Interviewer: The target is an HTH marR-type domain-containing protein from Alcaligenaceae, possibly just one domain of it.

Target sequence: MTAAVQPARRAWVGAATTVLSHYGFSMSLGLVVLYLKRHGGSAQQKLLAEEIGINAAAMVRVLDQGEEMGVLLRTEHKDNRRSKSVVLSPEGDALAQELGDAMQQLRAELLSDIPVGEIDIAVKVLRRLQASAQAYSDSKART

Starting nanobody sequence: QVQLQESGGGLVQPGGSLRLSCAASGTIDPDGLMGWYRQAPGKERELVASIKSSTRPTYAESVEGRFTISRDNVKNTLYLQMNSLKPEDTAMYYCRDYPSQSWGQGTQVTVSS

In silico complex, binder last:
């Protein structure tokens, strides 16, 4: 089972990147925009970098692209300059909706031949693997 | 890379019609999103209409029912048919290709008696 994880991830990323390219989005910018859409249209920049899984320098470049495209804005809190928020613009919110629908359509197309019960089992197994692997790593860090 | 050239703007009386064209040179993604924007004096640029080959067109509320966006992938040309034109439609109109992030130079539409 574990030997299948990385090849499946690479294939999924390839298909998702193709869909994202129709909107002019890189994979990282697409993930940012979709995350913001799912979370009320805004998020703290530091949290966003952690959730997307890229370093701070890479996140700055992704956000620069998003601002240039007109799909997001960065703001500073007047009471806390270390707290920067990333916000979808109105155009960015509309594009995020279309992109979310396109990604849902892609997932449906790729999984159309697989019974829902099997998909649910696979998700449960992957989540349990993730939890067990994290617990193992945490136990090793204590020693 | 993609280059975009708009044409078909001009001076027209209220209630008149114009058809804008956007000719693309280079490789256009036939499944990519394309759109028309406009910018009136003293206002921000706004999306007027967009189209993707596999989805229905999207229109700004202010132009719905009067404007029609269409796309010819053989000629690599995006169109905007503008009917029942109003003075508030006066603006510079721009074509955008989202996959390449390209903009055209714009074509002026002026609706005046």
């Amino acid at each position: 089972m574990t030997a299948a994880v990385q090849p499946a991830r690479r294939a999924w990323v390839g298909a998702a990147t193709t869909v994202l390219s129709h909107y002019g989005f890189s994979m990282s910018l697409g993930l940012v925009v979709l995350y913001l859409k799912r979370h009320g249209g805004s998020a703290q920049q530091k949290l966003l970098a952690e959730e997307i899984g890229i370093n701070a320098a890479a996140m700055v470049r992704v956000l620069d692209q998003g601002e240039e495209m007109g799909v997001l804005l960065r703001t500073e809190h007047k009471d806390n300059r270390r707290s920067k928020s990333v916000v979808l613009s109105p155009e960015g919110d509309a594009l995020a909706q279309e992109l979310g629908d396109a990604m849902q359509q892609l997932r449906a197309e790729l999984l159309s031949d697989i019974p829902v019960g099997e998909i649910d089992i696979a998700v449960k197994v992957l989540r349990r693997l993730q939890a067990s692997a994290q617990a193992y790593s945490d136990s090793k860090a204590r020693t | 890379q993609v280059q975009l050239q708009e044409s078909g703007g001009g001076l027209v009386q209220p209630g008149g019609s114009l058809r804008l064209s956007c000719a693309a040179s280079g490789t256009i993604d036939p499944d990519g999103l394309m759109g028309w924007y406009r910018q009136a004096p003293g206002k921000e640029r706004e999306l007027v209409a967009s189209i993707k080959s596999s989805t229905r067109p999207t229109y700004a509320e202010s132009v719905e029912g009067r404007f029609t966006i269409s796309r010819d992938n053989v000629k690599n040309t995006l169109y905007l048919q503008m009917n029942s034109l109003k003075p508030e439609d006066t603006a510079m109109y721009y074509c955008r290709d989202y996959p390449s992030q390209s903009w055209g130079q714009g074509t002026q539409v002026t609706v005046s008696s």

Designer: Every structure and binding outcome here is computed rather than measured.

Interviewer: Numbering each chain sequentially, what does Lys52Tyr do in the nanobody's CDR2?

Designer: Predicted affinity falls. Lys52 lies against the target's Tyr23, whereas the tyrosine variant has no reliable binding pose. A rigid aromatic ring may be too bulky here, and the starting design remains the reference.

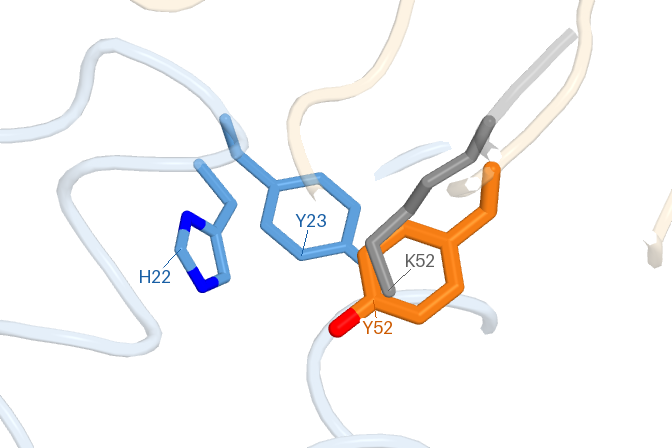
Lys52Tyr near the target's His22 and Tyr23, with the old side chain in gray, the new one in orange and target residues in blue. Dashes in these pictures mark polar contacts in a single prediction; the text follows the consensus of the predictions, so the two can differ.

Interviewer: And Lys52Leu?

Designer: It is predicted to bind more tightly and becomes the reference. Leucine keeps the contact with the target's Tyr23, probably offering that ring a compact hydrophobic partner without bringing a charge along.

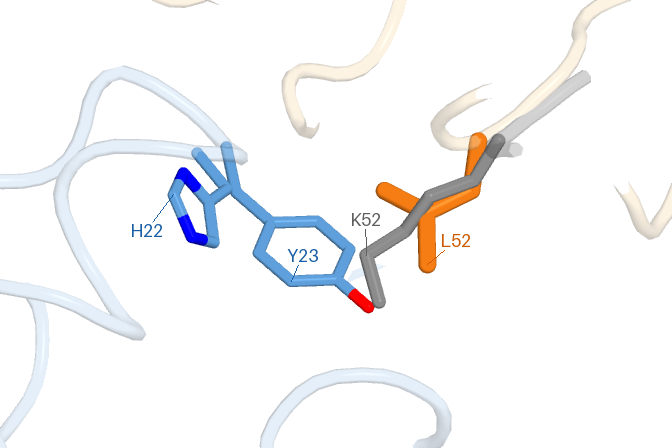
Lys52Leu with the target's His22 and Tyr23.

Interviewer: What about Asp29Tyr in CDR1?

Designer: Predicted affinity is far lower. Asp29 hydrogen-bonds to the target's His22, and with tyrosine no dependable complex emerges. The short carboxylate likely meets the histidine at a distance that the longer tyrosine cannot match.

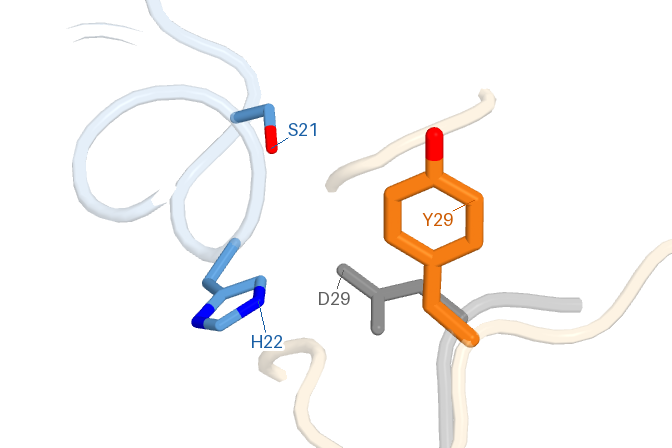
Asp29Tyr beside the target's Ser21 and His22.

Interviewer: The next step is Tyr98Glu, in CDR3.

Designer: That is predicted to destabilize the complex severely. Tyr98 rests against the target's Tyr23, while the glutamate variant cannot be placed with confidence. It loses an aromatic surface and may also be repelled by the target's nearby Glu91.

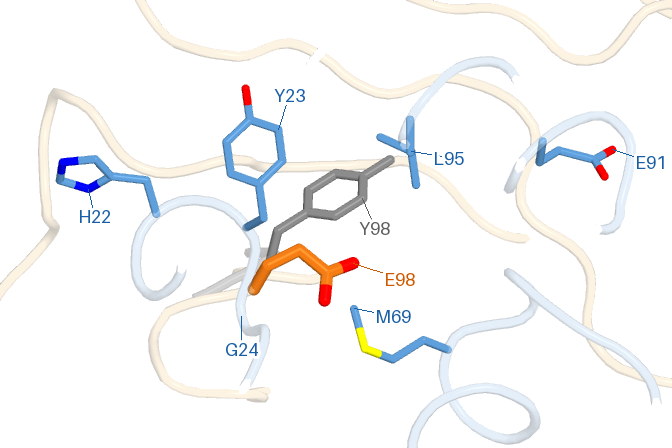
Tyr98Glu among the target's His22, Tyr23, Gly24, Met69, Glu91 and Leu95.

Interviewer: How does Arg96Thr fare, in the same loop?

Designer: It comes out far behind in the prediction. Arg96 forms a salt bridge with the target's Glu91 and a hydrogen bond to the backbone of its Met69. Threonine is short and neutral, so presumably replaces neither, and the pose becomes uncertain.

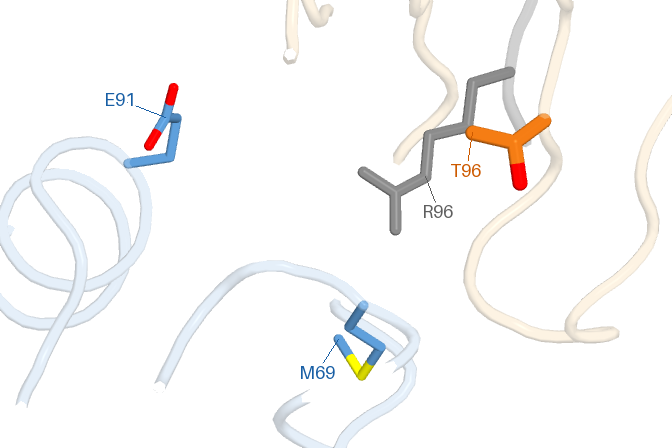
Arg96Thr with the target's Met69 and Glu91.

Interviewer: And Arg96Trp?

Designer: Predicted affinity falls steeply, again without a trustworthy pose. Tryptophan has size but no charge to offer the target's Glu91. Both replacements together suggest that this position needs arginine's positive, hydrogen-bonding tip.

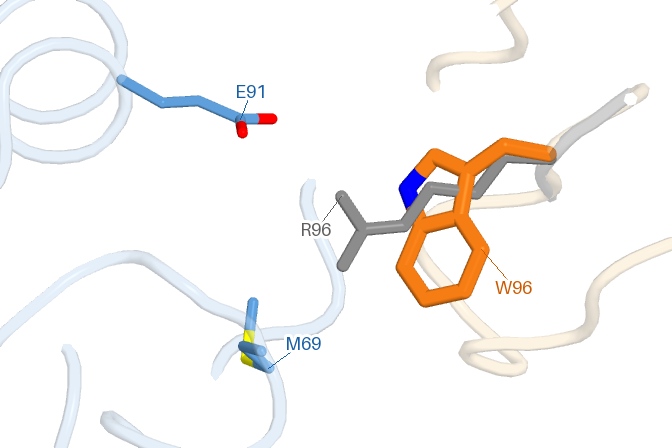
Arg96Trp laid onto the earlier design's pose, with the target's Met69 and Glu91.

Interviewer: Further along CDR3, what happens with Gln101Phe?

Designer: It is predicted to bind much more weakly. Gln101 sits against the target's Met69, and the phenylalanine variant finds no convincing fit. Aromatic rings often pair well with methionine, but this spot may need a slimmer, flexible side chain.

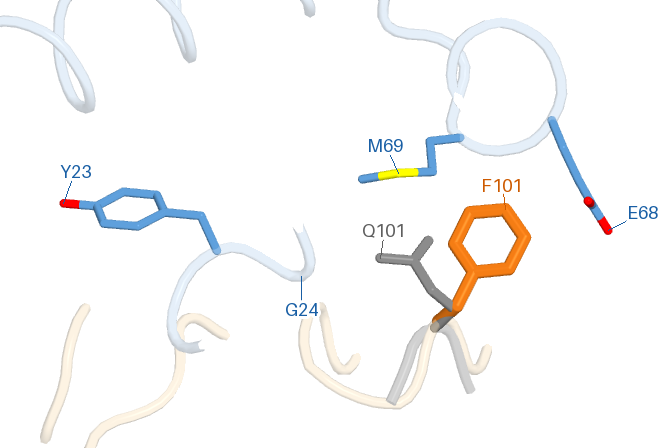
Gln101Phe near the target's Tyr23, Gly24, Glu68 and Met69.

Interviewer: What does Leu33Lys do in CDR1?

Designer: Predicted affinity rises sharply, making this the reference, with Leu52 retained. Leu33 has a backbone-to-backbone hydrogen bond with the target's His22 and touches its Tyr23. Lysine keeps both, adding contact with the target's Leu95 and a salt bridge to its Glu98. Its hydrocarbon stem apparently covers the nonpolar patch while its amine reaches the acid beyond.

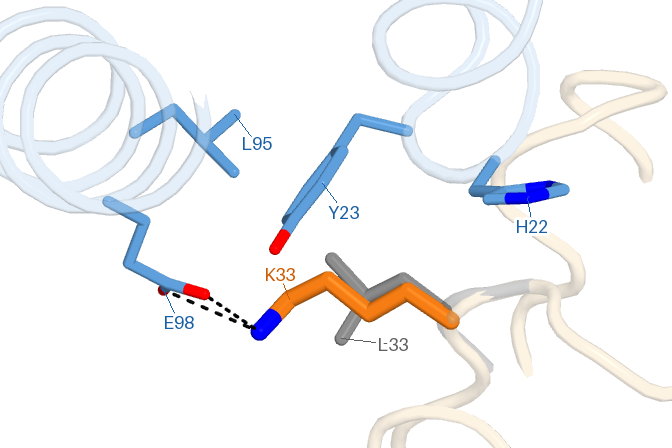
Leu33Lys with the target's His22, Tyr23, Leu95 and Glu98.

Interviewer: And Gly32Arg, next door?

Designer: Predicted affinity is much lower. Gly32 only grazes the target's His22, yet arginine leaves the binding pose unresolved. There may be no room for a large side chain, or the loop may depend on a backbone shape that glycine allows.

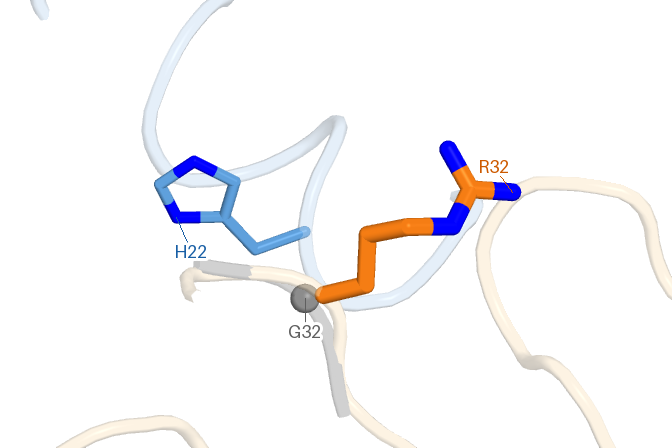
Gly32Arg beside the target's His22.

Interviewer: Back in CDR2, what about Leu52Ile?

Designer: Predicted affinity is essentially unchanged, so Leu52 stays. Both side chains lean on the target's Tyr23, suggesting that moderate size and hydrophobicity matter more than where the chain branches.

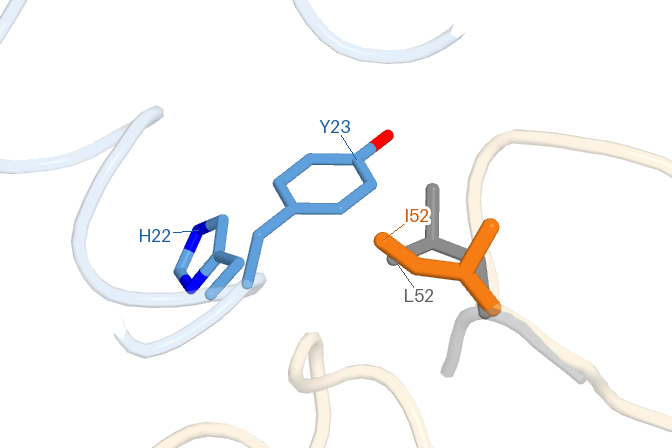
Leu52Ile with the target's His22 and Tyr23.

Interviewer: How does Pro99Trp turn out in CDR3?

Designer: It falls far behind in the prediction. Pro99 nestles against the target's His22, and tryptophan gives no credible pose. The replacement adds bulk and frees a constrained backbone, either of which could disturb the loop.

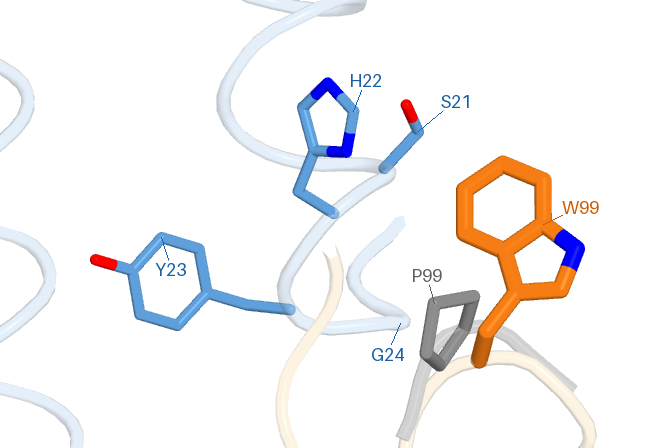
Pro99Trp near the target's Ser21, His22, Tyr23 and Gly24.

Interviewer: And Tyr98Ile, just before it?

Designer: This is predicted to destabilize the complex greatly. In the current reference, Tyr98 touches the target's Tyr23 and Leu95, while isoleucine yields no reliable arrangement. Since both a charged and a hydrophobic replacement do poorly, the tyrosine's broad ring probably matters.

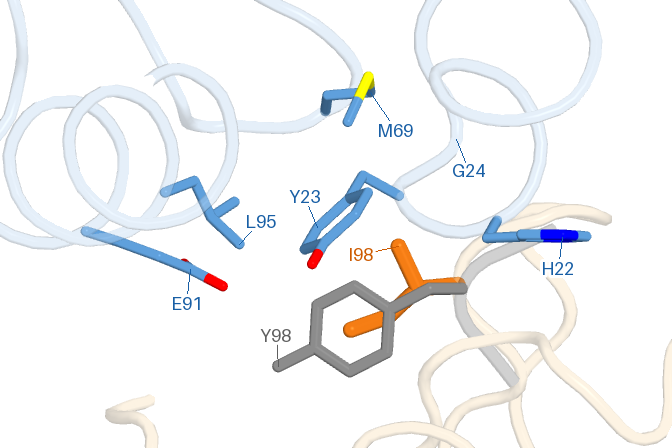
Tyr98Ile among the target's His22, Tyr23, Gly24, Met69, Glu91 and Leu95.

Interviewer: What comes of Arg56Ser in CDR2?

Designer: It comes out about level in the prediction, and Arg56 is kept. The arginine merely brushes the target's Gln105, and serine makes no lasting contact, so this position seems to contribute little.

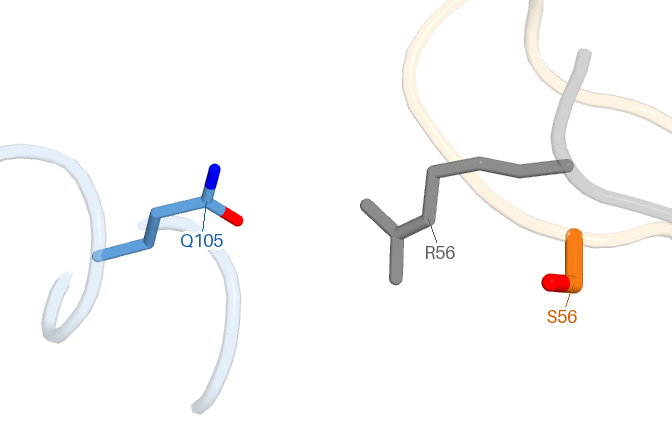
Arg56Ser with the target's Gln105.

Interviewer: This step combines Asp31Tyr in CDR1 with Ser54Thr in CDR2. What happens?

Designer: Predicted affinity is higher, and both replacements enter the reference. Tyr31 contacts the target's His22 as Asp31 does, possibly giving the histidine a broader surface. Neither serine nor threonine at 54 touches the target consistently. Because they change together, neither replacement can be credited alone.

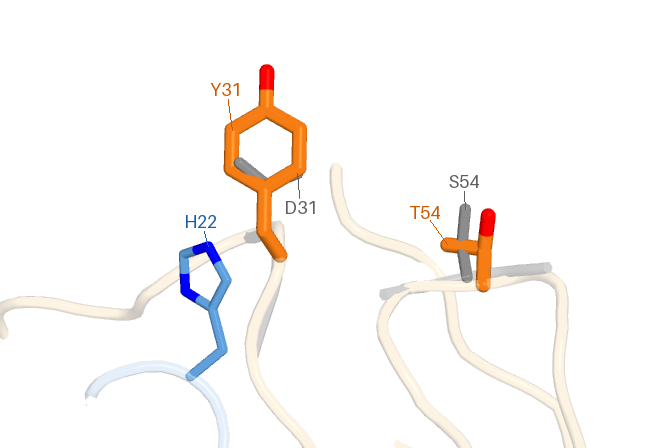
Asp31Tyr and Ser54Thr, with the target's His22.

Interviewer: What about Lys33Arg in CDR1?

Designer: It is predicted to bind far more weakly. Yet arginine retains the same interactions with the target: the backbone bond to His22, packing against Tyr23 and Leu95, and the salt bridge to Glu98. The contacts do not explain the loss, though keeping the charge is evidently not enough.

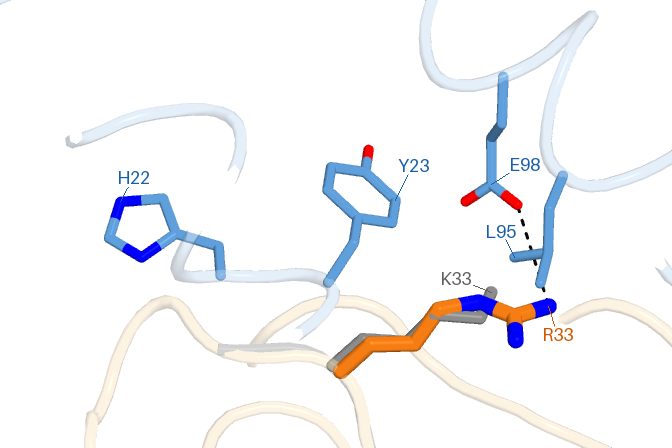
Lys33Arg with the target's His22, Tyr23, Leu95 and Glu98.

Interviewer: And Lys33Asn?

Designer: Predicted affinity falls a long way, and no dependable pose remains. Short, neutral asparagine likely cannot cover the target's Tyr23 and Leu95 as lysine does, and it cannot form a salt bridge with Glu98. Lys33 stays.

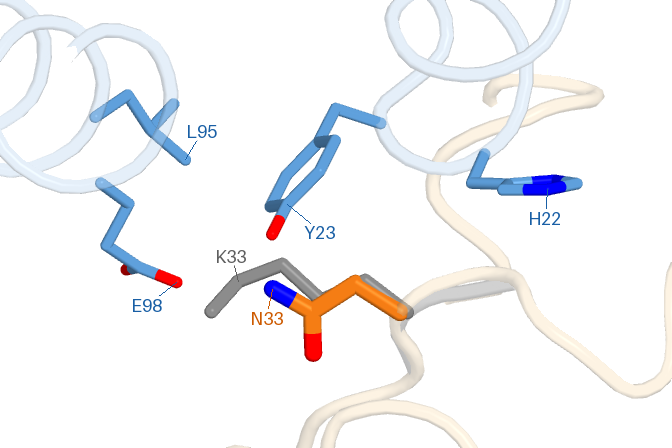
Lys33Asn laid onto the earlier design's pose, with the target's His22, Tyr23, Leu95 and Glu98.

Interviewer: Which design is best overall?

Designer: The one carrying Asp31Tyr, Leu33Lys, Lys52Leu and Ser54Thr. It is predicted to bind far more tightly than the start, although its modelled interface is only moderately certain.

Final nanobody sequence: QVQLQESGGGLVQPGGSLRLSCAASGTIDPYGKMGWYRQAPGKERELVASILSTTRPTYAESVEGRFTISRDNVKNTLYLQMNSLKPEDTAMYYCRDYPSQSWGQGTQVTVSS

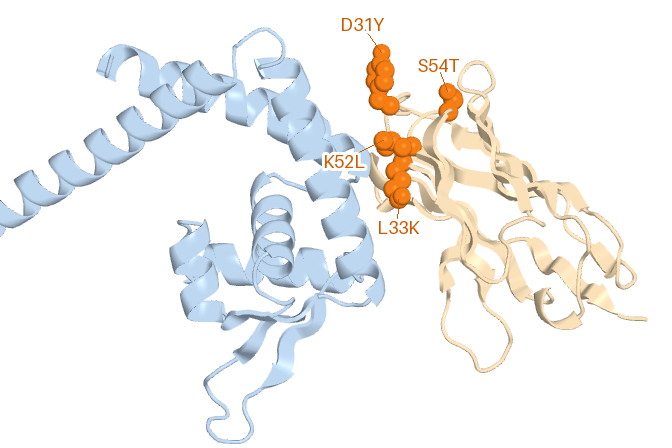
The whole final complex, with the target in pale blue, the nanobody in pale orange and side chains that differ from the start as orange spheres.

Interviewer: So what does this target want from a binder?

Designer: The predictions favor close packing around the target's helical His22 and Tyr23, with positive charges meeting its Glu91 and Glu98. On the nanobody, that means lysine specifically at 33 and arginine at 96. Framework Tyr37, never varied, also hydrogen-bonds to the target's Glu91.

The target's Tyr23 is best served by the nanobody's Tyr98 and a leucine or isoleucine at 52. Around its His22, the predictions favor Asp29 for hydrogen bonding, tiny Gly32 and compact Pro99, with Tyr31 supported only alongside Thr54. Against its Met69, they favor keeping Gln101.

They argue against the bulky replacements tried at nanobody positions 29, 32, 52, 99 and 101, against losing the ring at 98 or the charge at 96, and against treating arginine as interchangeable with lysine at 33.